The target is an HPr-rel-A system PqqD family peptide chaperone from Alphaproteobacteria.

Target sequence: MTQKIRRNDDVFTAPVDGTILLLNAETGSYHGLSPVASRIWELLADPTDETALVSQLLAEFAVTPEQCAREVTDFLAALRARGLIDET

Starting minibinder sequence: SEDEKYLRLLRAAMRILRNGEPVDPYLKPVTKRQFFKLAFAVMRHIAESSDSPEVREEIKELFRELLEEIEDDKEEFSEEIADIRILLSR

Every structure and every effect on binding described here is computed rather than measured.

## Candidate 1

The binder takes D to P at position 24, K to E at 28 and R to K at 44. Its D24 salt-bridges target R82, K28 pairs backbones with target G32, and R44 has no steady partner. The variant is predicted to lose much of its affinity, so the starting design remains the template. No reliable pose emerges; losing the acid and stiffening the loop may both contribute.

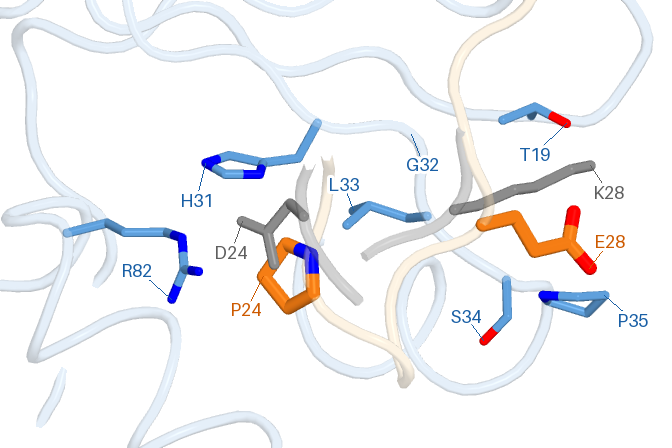
K to E at position 28 and D to P at 24, with old side chains gray, new ones orange, and target residues, including G32 and R82, blue. Throughout, dashed lines are the polar contacts of just the one model drawn; a bond that most other predictions lack is treated as absent in the text.

## Candidate 2

The loop receives E to R at position 21 and P to D at 25. Only E21 engages the target, packing and hydrogen-bonding with its Y30. The modelled grip tightens, and this becomes the template. R21 keeps the packing without the hydrogen bond, D25 finds no steady partner, and helix 1 sheds some packing, so the contacts don't explain the gain.

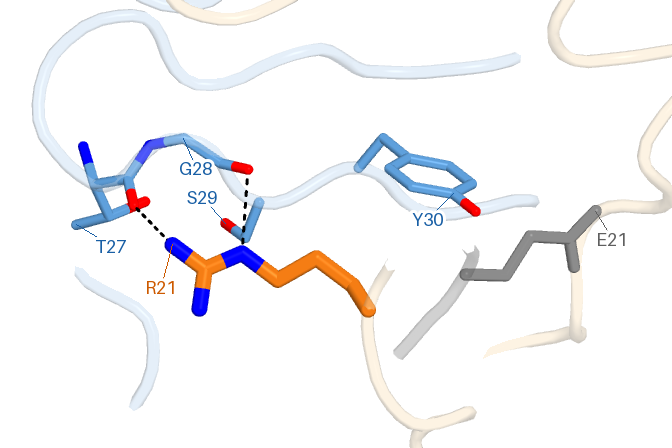
E to R at position 21, with target G28, S29 and Y30.

## Candidate 3

Next come R to A at position 15, F to Y at 35 and V to I at 42. R15 grazes target G28, while F35 and V42 rest on target Y30 and F12, respectively. Compared with the template, this binder shows a large predicted loss of affinity and is dropped. Its placement is uncertain, but helix 2 may lack room for larger side chains.

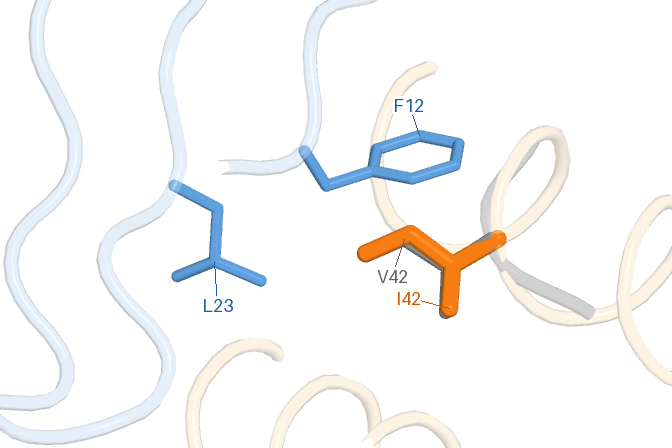
V to I at position 42, with target F12 and L23.

## Candidate 4

The mutations are K to Q at position 5, V to N at 23 and Y to S at 26. K5 brushes target D9 and D10, V23 has no steady partner, and Y26 lies against target F75 and A78, hydrogen-bonding to the former's backbone. Together they shift predicted binding favorably and are kept.

S26 gives up the tyrosine's contacts, Q5 hydrogen-bonds to target D10 and the D9 backbone, and binder D25 takes over from D24 in bridging target R82. These polar contacts may outweigh the lost ring.

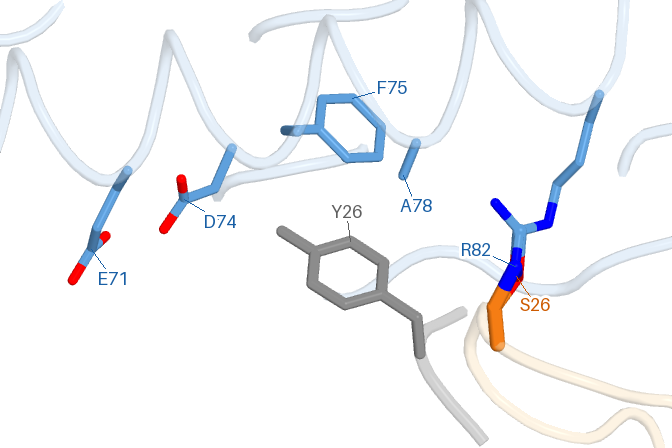
Y to S at position 26, with target F75, A78 and R82.

## Candidate 5

T to S at position 31 and F to Y at 63 alter loop and helix 3 residues without lasting target contact. The variant is expected to keep about the same affinity, and the template stands. Neither replacement engages the target, which probably explains the indifference.

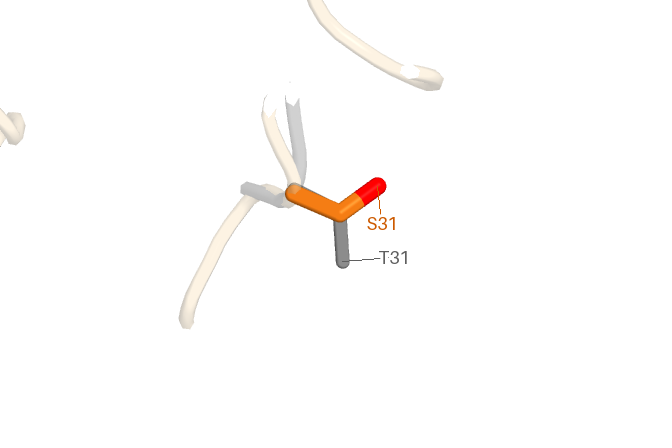
T to S at position 31, with no target residue near enough to draw.

## Candidate 6

Here we have L to I at position 9 and V to T at 30. L9 sits against target F12, L23 and A25, and V30 against target L21, Y30 and H31. The computed grip loosens sharply, and neither mutation is kept. With no dependable pose, I can only suspect that altered branching and an added hydroxyl suit these largely nonpolar patches poorly.

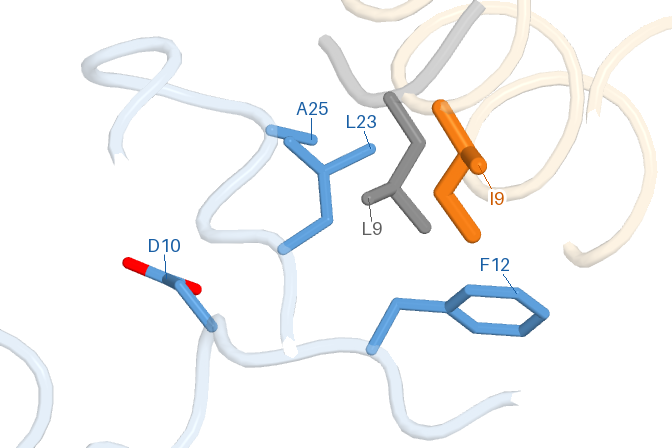
L to I at position 9, with target F12, L23 and A25.

## Candidate 7

This combines Q to R at position 5, R to P at 8 and R to A at 21. Q5 hydrogen-bonds to target D9 and D10, R8 salt-bridges that D10, and R21 skims target Y30. Against the template, predicted affinity falls, and the set is discarded. A21 packs against target Y30, but positions 5 and 8 disengage from the acidic loop, and proline may also distort helix 1.

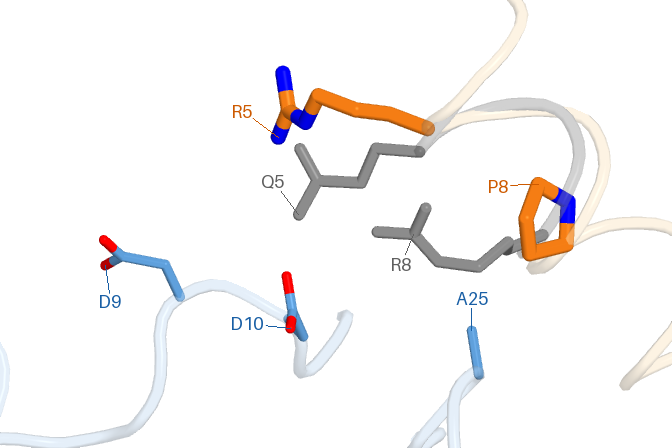
Q to R at position 5 and R to P at 8, with target D9, D10 and A25.

## Candidate 8

The binder takes L to R at position 7, I to L at 16 and R to E at 33. L7 has no steady partner, I16 leans on target Y30, and R33 salt-bridges target D17. The trio shifts modelled binding favorably and joins the template.

L16 reaches both target G28 and Y30, binder R21 adds a backbone hydrogen bond with that tyrosine, and binder D25 settles against target R82. Snugger packing may compensate for the bridge lost at position 33.

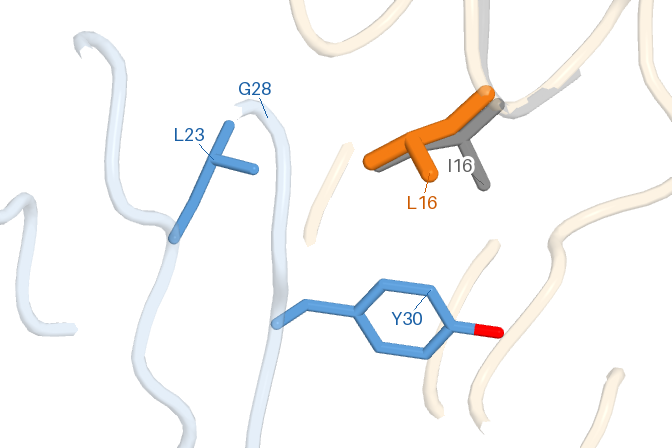
I to L at position 16, with target L23, G28 and Y30.

## Candidate 9

Now come A to Q at position 12, D to E at 25 and F to L at 35. A12 lightly touches target L23, A25 and G28, D25 holds target R82, and F35 meets target Y30. The variant is predicted to lose affinity heavily and is set aside.

Q12 packs more closely and hydrogen-bonds to the target A25 backbone, and L35 keeps its partner. However, E25 releases target R82, and binder L27 loses its backbone bond to target H31, suggesting an unseated loop.

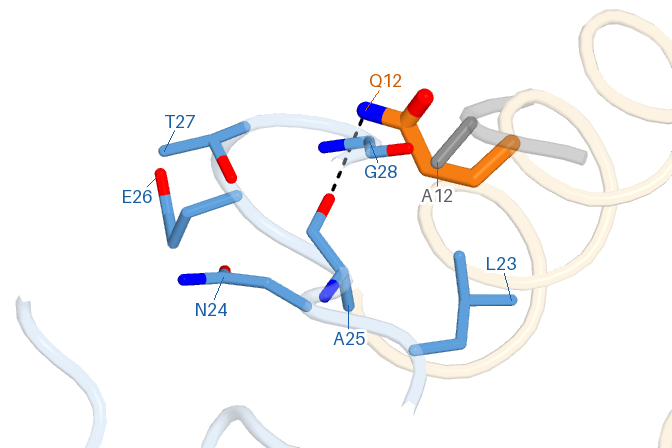
A to Q at position 12, with target L23, A25 and G28.

## Candidate 10

The mutations are A to L at position 12, S to N at 26 and K to R at 37. A12 and S26 only graze the target, while K37 lies across target V16 and salt-bridges the neighboring D17. The predicted grip loosens greatly, so the template stays. L12 meets target G28, N26 brushes target R82 and R37 keeps the bridge, but binder L27 again loses its backbone bond. Bulk at position 12 may displace the binder.

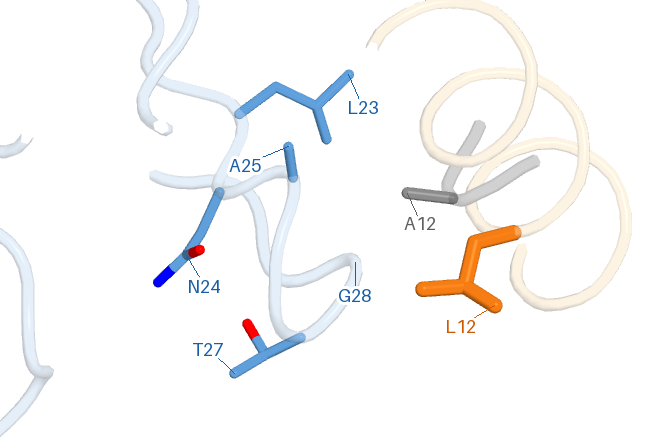
A to L at position 12, with target L23, A25 and G28.

## Candidate 11

This carries R to E at position 21, K to R at 28 and A to Q at 41. R21 holds target Y30, K28 lies along target G32 and L33, and A41 touches target F12. Relative to the template, it shows a large computed loss of affinity and is dropped.

R28 preserves the backbone pairing, but E21 hardly reaches the tyrosine, and Q41 trades target F12 for A14 and P15. Weaker contact with both aromatic rings is a plausible cause.

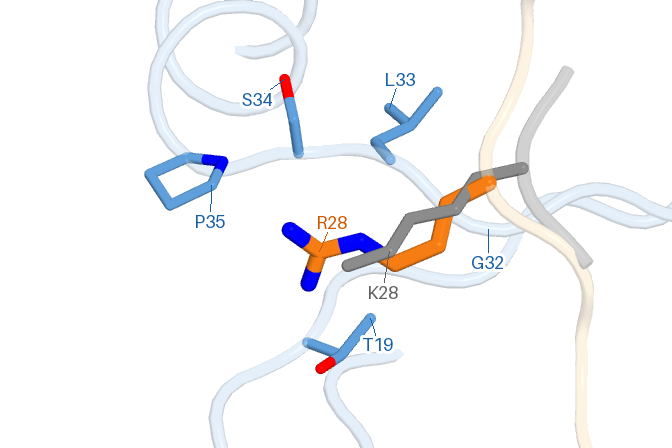
K to R at position 28, with target G32, L33 and S34.

## Candidate 12

Next are R to Q at position 8, L to K at 16 and R to A at 21. R8 bridges target D10, L16 covers target G28 and Y30, and R21 also holds that tyrosine. They shift predicted binding very unfavorably and are not kept. The bridge disappears and A21 makes only glancing contact. K16 packs and hydrogen-bonds with target Y30, apparently too little compensation.

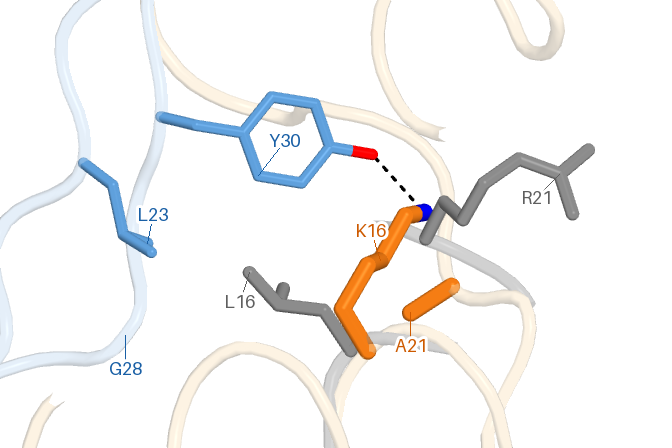
L to K at position 16 and R to A at 21, with target L23, G28 and Y30.

## Candidate 13

The loop receives S to N at position 26 and V to K at 30. S26 skims the surface, while V30 nestles against target L21, Y30 and H31. The variant is expected to lose much of its affinity, leaving the template unchanged. N26 has no steady partner, and K30 exchanges target L21 for G32. As with threonine, a polar side chain seems ill suited here.

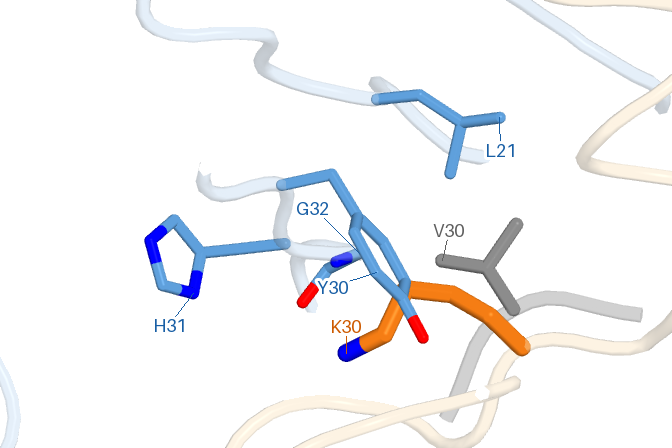
V to K at position 30, with target L21, Y30, H31 and G32.

## Candidate 14

Here we have Q to N at position 5, R to N at 21 and N to Q at 23. In this template Q5 only brushes target D9 and D10, while R21 and N23 rest on target Y30. The modelled grip loosens, and the template stands. N21 still packs and hydrogen-bonds with the tyrosine, but Q23 lets go and binder L27 loses its backbone bond, perhaps reflecting a shifted loop.

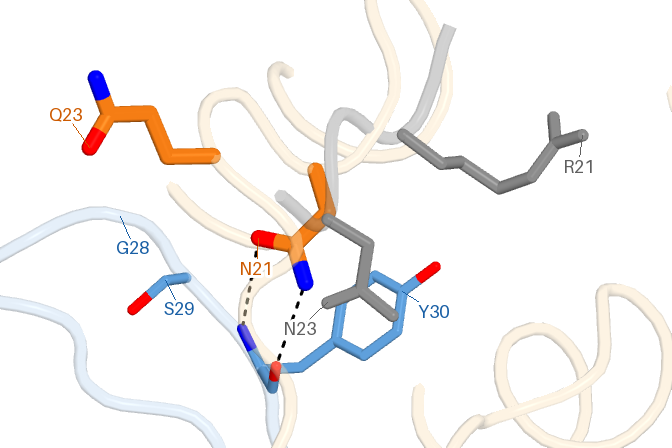
R to N at position 21 and N to Q at 23, with target G28, S29 and Y30.

## Candidate 15

This combines R to N at position 8, A to L at 12 and L to S at 27. R8 bridges target D10, A12 makes light contact, and L27 lies among target H31, L33, F75, A78 and R82. Compared with the template, predicted affinity drops steeply, and the set is discarded. L12 packs against target L23, A25 and G28, but N8 loses the bridge and S27 disengages, probably leaving a hydrophobic pocket empty.

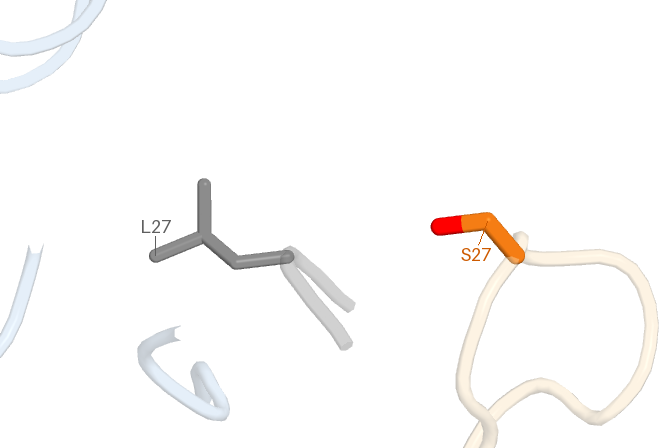
L to S at position 27, with the old binder overlaid on the new pose and no target residue near enough to draw.

## Candidate 16

The mutations are A to R at position 13 and L to Y at 27. A13 grazes target L23, and L27 occupies the pocket beside target L33 and F75. The pair shifts computed binding very unfavorably and is dropped. No trustworthy pose results; either larger side chain could crowd the interface.

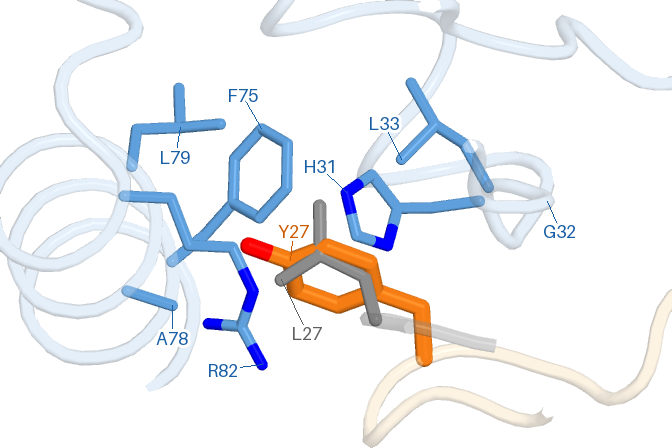
L to Y at position 27, with target H31, L33, F75, A78 and R82.

## Candidate 17

The loop takes R to G at position 21, L to G at 27 and K to V at 28. R21 holds target Y30, L27 fills the pocket, and K28 pairs with target G32. The predicted grip loosens greatly, and none is kept. V28 retains the backbone pairing, but both glycines scarcely touch the target. Lost packing and a floppier loop are likely reasons.

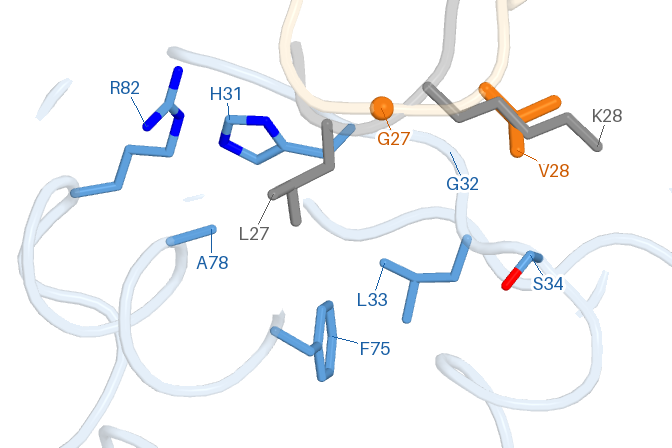
L to G at position 27 and K to V at 28, with target H31, G32, L33 and F75.

## What the target wants

The best design is candidate 8, which also carries the mutations of candidates 2 and 4. It is predicted to bind far better than the start, through a confidently modelled interface.

Final sequence: SEDEQYRRLLRAAMRLLRNGRPNDDSLKPVTKEQFFKLAFAVMRHIAESSDSPEVREEIKELFRELLEEIEDDKEEFSEEIADIRILLSR

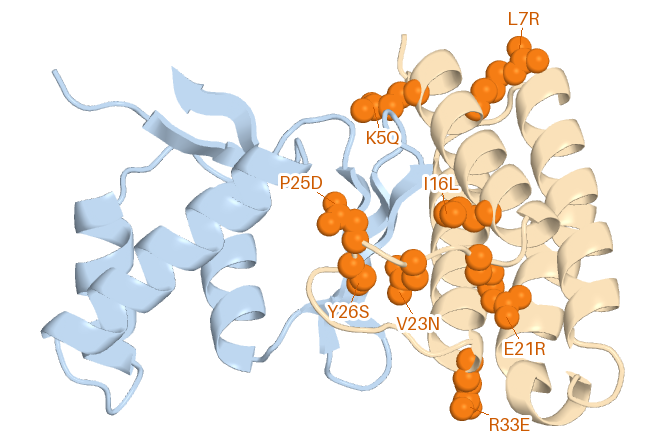
The final complex, with the target pale blue, the binder pale orange, and side chains that differ from the start as orange spheres.

Because mutations came in groups, preferences at single positions are inferences. The predictions favor a binder loop with leucine at 27 against target L33, F75 and A78, valine at 30 against target L21, and backbone bonds from 27 and 28 to target H31 and G32. They also favor covering the target's aromatic rings: its F12 with binder L9, L38, A41, V42 and H45, and its Y30 with binder L16, R21, N23 and F35. Complementary charges complete the interface, pairing binder R8, D25 and K37 with target D10, R82 and D17, respectively.

The predictions argue against bulk at binder positions 12, 13 and 41, polar residues at 30, proline in helix 1, and tiny or aromatic replacements for L27. Above all, they favor keeping the loop seated and the nonpolar packing intact over adding a hydrogen bond elsewhere.